# Shaping a nanobody against MazF

Our target was the bacterial mRNA interferase MazF: MVKRGDIISAVLPGDYGKPRPVLVVQSDLFDQHPSVTVLPITSHMVDAPLFRLSLDPERTGLNRPSQVMIDKATTIARKRLVQPIGRMPEDDMLRLNRLLAVFMGIVT

Our starting binder, and first lead, was this nanobody: QVQLVESGGGLVQVGGSLRLSCVVSGSFNPNYSLGWYRQAPGKRREMVADIIALGLPLYAGSVKGRFTISRDNAKKTSYLQMNNVKPEDTGVYYCRLDAPGPYWGQGTQVTVSS

Here is the predicted structure of the unmutated complex.
């Protein structure tokens, strides 16, 4: 069962079948919905603290330092999720939730 | 080339107060996440408080209302004001900066005694 906060490899539209790590951000209240909303994770580190949240490989199951791309929310069919990688630590999810809400204009 | 140095730890009586400081040397951006974690004996390191981008404060539930995080950007310094301390607040307190990628200080010991 896929849960909010899971880090999973997924095939995003336009990736030509190449799986990439994503963070599930869709509420578990919607676990019967045929699609899932995710944030991409990249190992290409940039200095953009409003749009990027850095993750530790030791705490997430990722194989190198990576960032969640807060500005790139994408909704995909659930069948595009390929393989579990790990989970977001609870404290990282608190930071993520606040930054995402700011990006989406829900809070200041 | 980023370094973080914590100070201000020590012994404090239950119900007392203590103020921790963390000085950042090297590259600093006011929108970097700069916060405090703690590790009690036999437990995982856990977030205590953070100031994330745009100066937004976050707190762990166990410290909300008792601890206050603040920042002096000109001095590249984070402060953690610990009030009404409890025995469960005992641990090593670490400063963490996301700049980008996490940087950690070496920690400062806080011991709450009765």
């Amino acid at each position: 069962m896929v849960k909010r906060g899971d880090i999973i490899s997924a095939v995003l539209p336009g990736d030509y079948g190449k799986p990439r790590p994503v963070l599930v951000v869709q509420s578990d209240l919607f676990d019967q919905h045929p699609s899932v909303t995710v944030l991409p994770i990249t190992s290409h580190m940039v200095d953009a603290p409003l749009f990027r949240l850095s993750l530790d490989p030791e705490r997430t199951g990722l194989n190198r330092p990576s960032q969640v791309m807060i500005d790139k929310a994408t909704t995909i069919a659930r069948k595009r999720l390929v393989q579990p990688i790990g989970r977001m630590p609870e404290d990282d999810m608190l930071r993520l939730n606040r930054l995402l809400a700011v990006f989406m204009g829900i809070v200041t | 080339q980023v370094q973080l140095v914590e100070s201000g730890g020590g012994l404090v009586q239950v119900g007392g107060s203590l103020r921790l400081s963390c000085v950042v040397s090297g590259s600093f951006n006011p929108n970097y996440s700069l916060g405090w974690y703690r590790q009690a004996p036999g437990k995982r390191r856990e977030m205590v408080a953070d100031i994330i981008a745009l100066g937004l404060p976050l707190y762990a539930g166990s410290v909300k209302g008792r601890f206050t995080i603040s920042r002096d950007n000109a001095k590249k310094t984070s402060y953690l004001q610990m009030n009404n301390v409890k025995p469960e607040d005992t641990g090593v307190y670490y400063c963490r900066l996301d700049a980008p990628g996490p940087y950690w200080g070496q920690g400062t010991q806080v011991t709450v005694s009765s």

The site had a helical face bearing target Asp91, Leu94, Arg95, Arg98 and Leu99, a loop bearing target Asp47, Pro49 and Leu50, and a strand around target Ser54. Numbering runs sequentially along each chain, and residues belong to the binder unless marked as the target's.

Every structure and every shift in binding was computed, and none was checked by experiment.

## Around the target's loop and helix

Here's what phenylalanine in place of Tyr32, valine in place of Ile52, leucine in place of Pro100 and asparagine in place of Gly101 did: they sharply lowered predicted affinity. No reliable pose emerged. Tyr32 had hydrogen-bonded to target Asp47, which phenylalanine's side chain cannot do, but any of the four could have contributed.

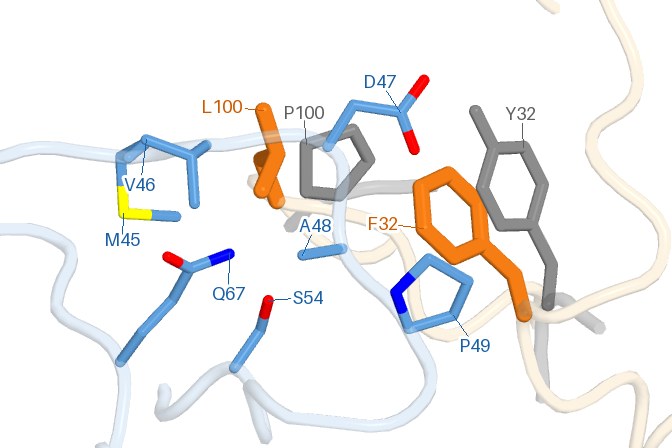
Leu100 and Phe32 laid onto the lead's pose near target Asp47 and Pro49, with old side chains gray, new ones orange and target residues blue. In every panel, a dashed line is a polar contact in that particular model; some don't hold up in repeat predictions, and the text doesn't count them.

In terms of binding MazF, aspartate in place of Tyr32 with isoleucine in place of Leu58 was predicted to make the mutant far inferior to the current lead. Its placement was uncertain. Leu58 had rested against target Arg95 and Arg98, while Asp32 would have faced target Asp47, plausibly repelling it.

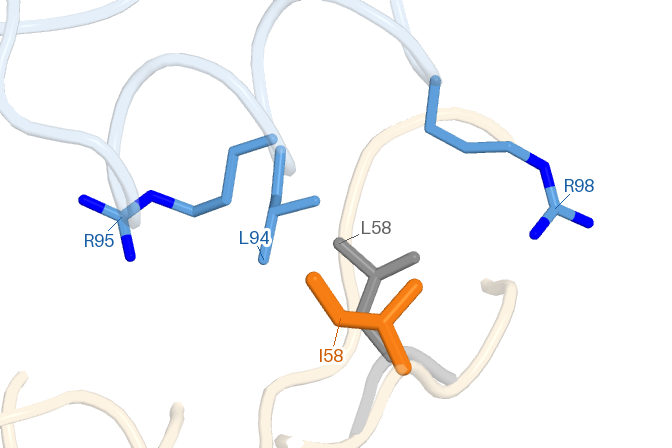
Ile58 laid onto the lead's pose beside target Leu94, Arg95 and Arg98.

The predicted consequence of methionine in place of Asn31, aspartate in place of Ser33, phenylalanine in place of Ala53 and leucine in place of Asp98 was weakened binding. Asp33 and Asp50 gained salt bridges to target Arg98. However, position 53 let go of target Leu50 and position 98 lost its hydrogen bonds to target Ser54, perhaps outweighing those gains.

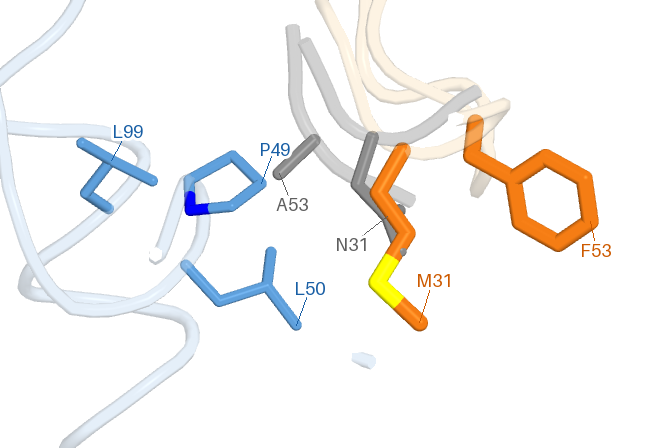
Met31 and Phe53 with target Pro49, Leu50 and Leu99.

The mutant with only aspartate in place of Ser33, set against the current lead, was a weaker binder in the model. Serine had just grazed target Arg95. Aspartate paired with target Lys18 and Arg64 in a different pose, suggesting that the added charge favored a competing arrangement.

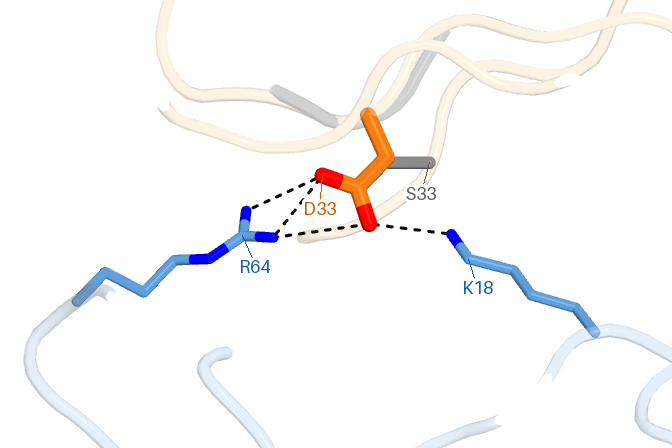
Asp33 with target Lys18 and Arg64, the old binder laid onto the new pose.

Here's what isoleucine in place of Tyr32 and serine in place of Arg96 did: they greatly reduced expected affinity. Removing the positive charge near target Arg95 might sound helpful, but the tyrosine that bonded to target Asp47 went too. Without a trustworthy pose, the cause stayed open.

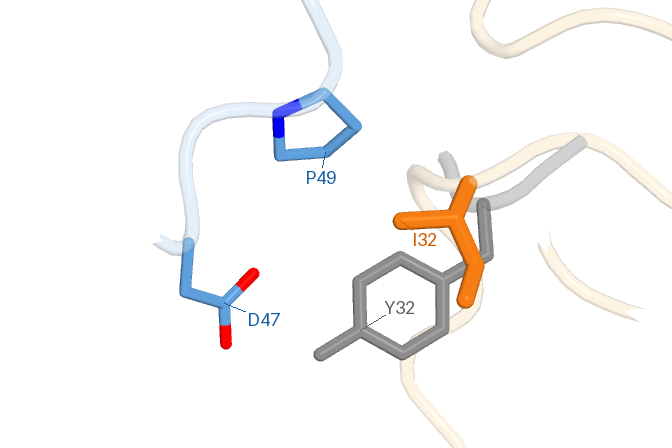
Ile32 laid onto the lead's pose near target Asp47 and Pro49.

For binding MazF, lysine in place of Asn31, asparagine in place of Asp50, tyrosine in place of Leu54 and lysine in place of Pro100 made the mutant far inferior, by prediction. It found no convincing pose. Neutral asparagine could not keep Asp50's salt bridge to target Arg95, one possible cost among several.

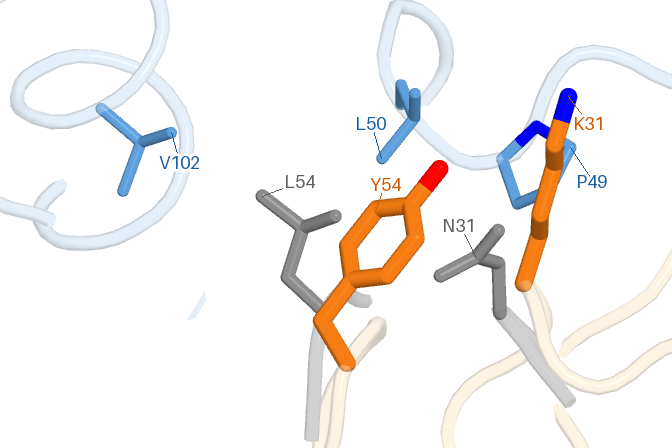
Tyr54 and Lys31 laid onto the lead's pose with target Pro49, Leu50 and Val102.

## CDR3 and the target's strand

The computed consequence of lysine in place of Arg96 and aspartate in place of Gly101 was greatly weakened binding. The complex could not be modelled reliably. Gly101's backbone had hydrogen-bonded to target Ser54, and adding a side chain may have disturbed that close approach.

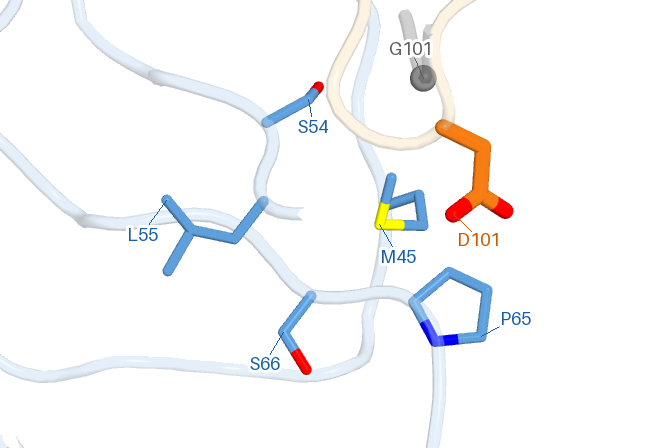
Asp101 laid onto the lead's pose near target Ser54 and Leu55.

The mutant with tyrosine in place of Pro57 and serine in place of Asp98 was a much weaker predicted binder than the current lead. Its pose was also unresolved. Pro57 had only brushed target Arg98 but may have braced CDR2, and serine was perhaps too short to reproduce Asp98's bonds to target Ser54.

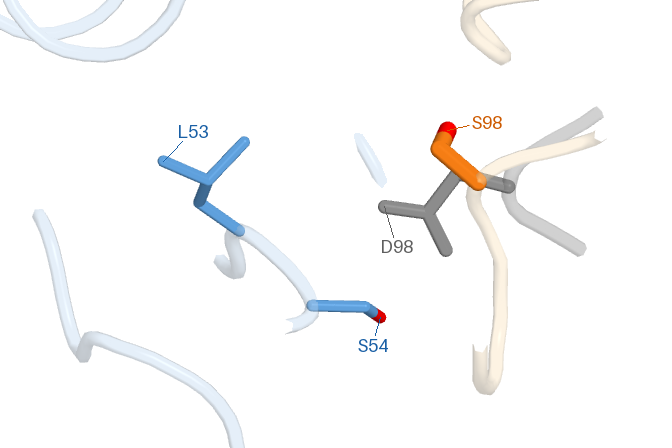
Serine in place of Asp98, with target Leu53 and Ser54.

## CDR1 and the target's loop

Here's what histidine in place of Tyr32 did: it raised predicted affinity, and this mutant became the current lead. The smaller ring kept the hydrogen bond to target Asp47 and the packing against target Asp47 and Pro49. Asp98 and Gly101 lost their hydrogen bonds to target Ser54, so the contacts did not readily explain the gain.

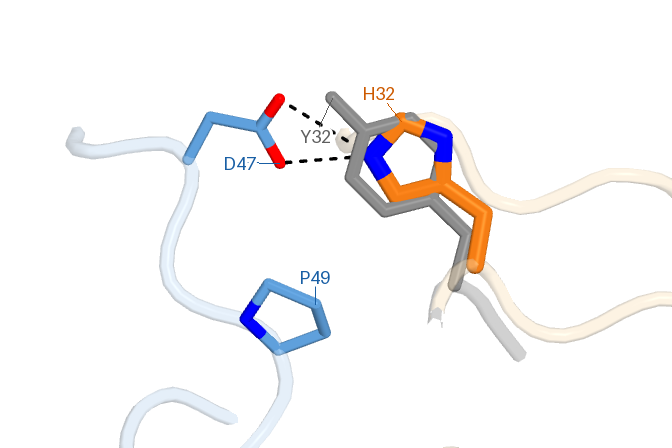
Histidine in place of Tyr32, beside target Asp47 and Pro49.

In terms of binding, tyrosine in place of Asn31 was expected to leave the mutant inferior to the current lead. It reached target Leu50 as well as Pro49, but Ala53 and Leu54 both lost touch with that leucine. The large ring may have displaced them.

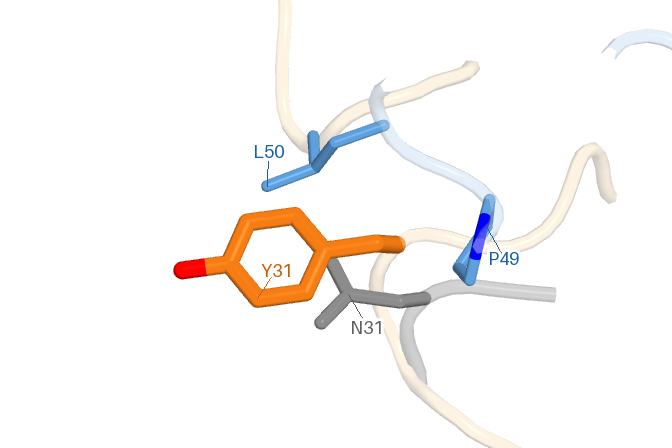
Tyrosine in place of Asn31, beside target Pro49 and Leu50.

## CDR2 and CDR3 across the site

The modelled consequence of valine in place of Ala53 and histidine in place of Arg96 was severely weakened binding. Position 53 traded target Pro49 for target Leu99 and Val102, and Leu54 lost target Leu50. His96 made no lasting contact, while Asp98 regained its bonds to target Ser54. These mixed changes left so large a drop unexplained.

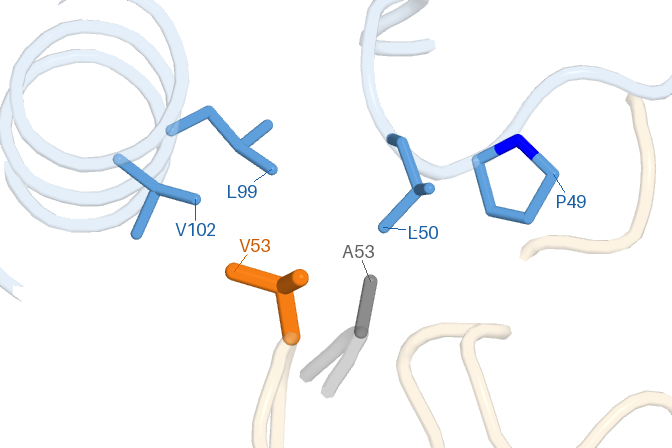
Val53 with target Pro49, Leu50, Leu99 and Val102.

The mutant with threonine in place of Ser33 and asparagine in place of Ile52, set against the current lead, was a weaker predicted binder. The pose shifted, with Thr33 hardly engaged. Ile52 had lain against target Arg95, Arg98 and Leu99, whereas asparagine kept only target Arg98, suggesting that this patch preferred a nonpolar partner.

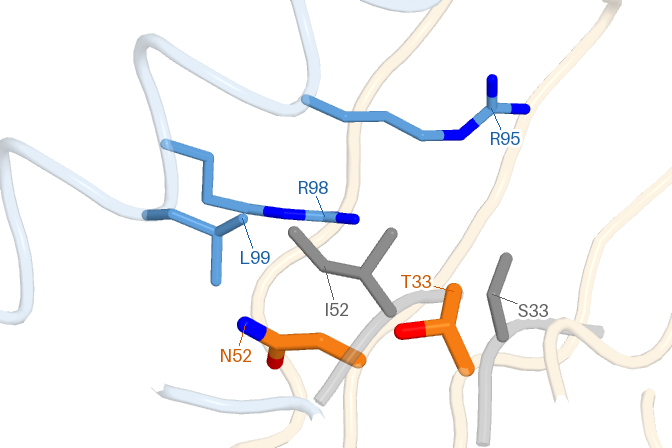
Asn52 and Thr33 with target Arg95, Arg98 and Leu99.

Here's what isoleucine in place of both Leu56 and Leu58 did: it raised computed affinity, and both were carried forward. Ile56 stayed on target Arg98, position 58 exchanged target Arg95 for target Leu94, and Asp98 recovered a hydrogen bond to target Ser54. Better hydrophobic packing may have helped. This also hinted that Asp32 had been the trouble in the earlier Ile58 mutant.

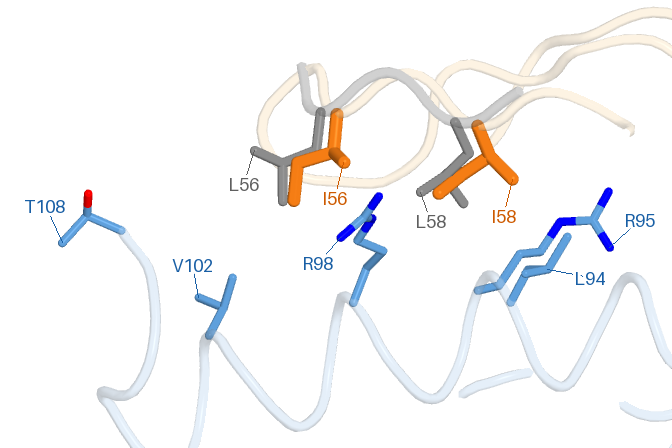
Ile56 and Ile58 with target Leu94, Arg95 and Arg98.

As a MazF binder, the mutant with tyrosine in place of Arg96 and threonine in place of Asp98 was predicted to be far inferior to the current lead. Tyr96 only skimmed target Arg95, and Thr98 lost the bond to target Ser54. Asn31, His32 and Pro100 also lost packing on the target's loop, so the disturbance apparently spread.

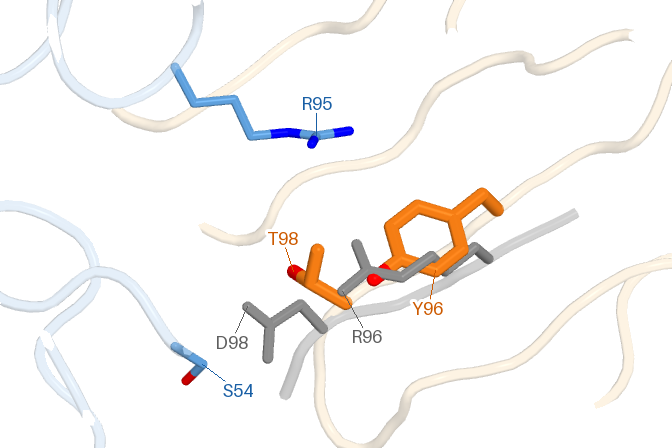
Tyr96 and Thr98 with target Ser54 and Arg95.

The expected consequence of isoleucine in place of Leu54 and arginine in place of Pro100 was much weaker binding. Position 54 moved from target Leu50 to target Val102. Arg100 still touched target Asp47 but formed no salt bridge, so proline's rigidity may have been lost for little return.

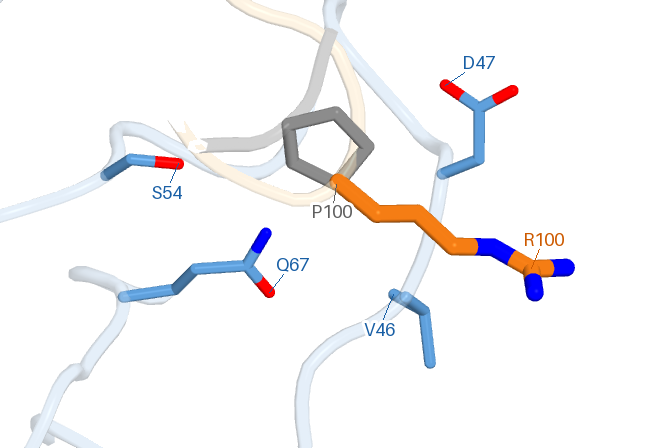
Arg100 with target Val46, Asp47, Ser54 and Gln67.

The mutant with threonine in place of Ser33 and serine in place of Asp50 was a far weaker modelled binder than the current lead. Position 33 remained marginal. Ser50 merely leaned on target Arg95, where aspartate had formed a salt bridge, making the lost charge pair the likelier cause.

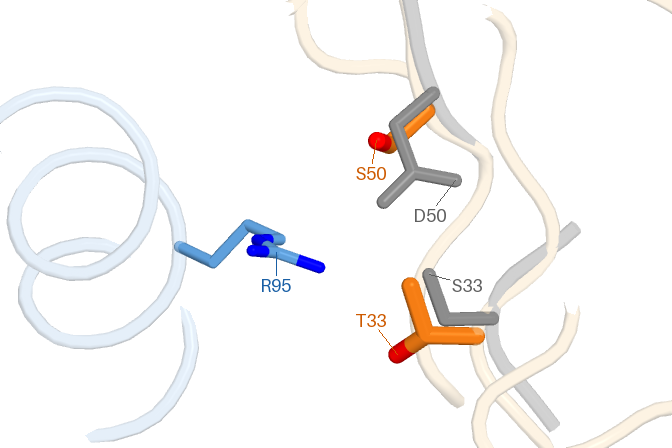
Ser50 and Thr33 beside target Arg95.

Here's what proline in place of Ala53, isoleucine in place of Pro57, leucine in place of Ile58 and histidine in place of Pro102 did: they raised predicted affinity, giving a new lead. Pro102 had made no stable contact, but His102 hydrogen-bonded to target Asp56 and the backbone of target Ser54, which Asp98 also engaged again. Pro53 touched target Pro49 and Leu99, Leu58 touched target Leu94 and Arg95, and Ile57 grazed target Arg98. The added hydrogen bonds offered a plausible explanation, though no replacement was tested alone.

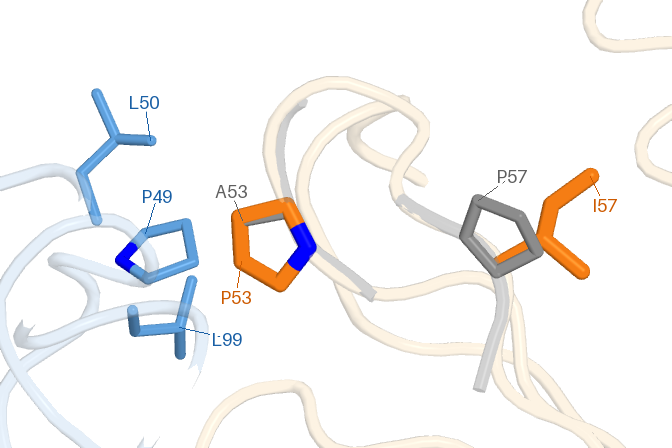
Pro53 and Ile57 with target Pro49, Leu50 and Leu99.

## The whole interface

That mutant was the best overall, predicted to bind far better than the start. It carried His32, Pro53, Ile56, Ile57 and His102, with Leu58 restored.

Its sequence was: QVQLVESGGGLVQVGGSLRLSCVVSGSFNPNHSLGWYRQAPGKRREMVADIIPLGIILYAGSVKGRFTISRDNAKKTSYLQMNNVKPEDTGVYYCRLDAPGHYWGQGTQVTVSS

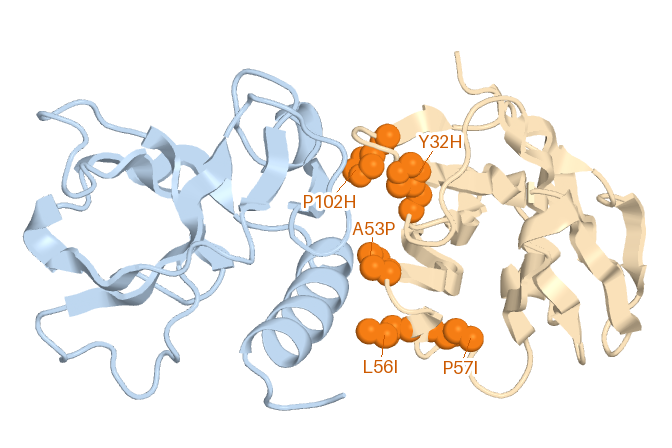
The final complex, with MazF pale blue, the nanobody pale orange and side chains that differ from the start as orange spheres.

So what did MazF want? On its helix, the predictions favored Asp50 pairing with target Arg95, and framework Tyr37 hydrogen-bonding to target Asp91 and Arg95. Nearby they favored nonpolar side chains at binder positions 52, 53, 54, 56 and 58, covering the target's leucines and long arginine side chains.

At the target's loop, they favored a hydrogen-bonding ring at binder position 32, with histidine ahead of tyrosine, alongside a small Asn31 and a rigid Pro100. Around target Ser54 and Asp56, they favored polar partners in Asp98 and His102, plus the backbone of Gly101.

The predictions argued against tyrosine at binder position 31 and aspartate at 33, each tested alone. Every mutant that replaced Asp50, Ile52, Leu54, Arg96, Asp98, Pro100 or Gly101 also fared worse, though always with other replacements present. Even Arg96, close to the like charges of target Arg59 and Arg95, remained in the design the predictions favored most.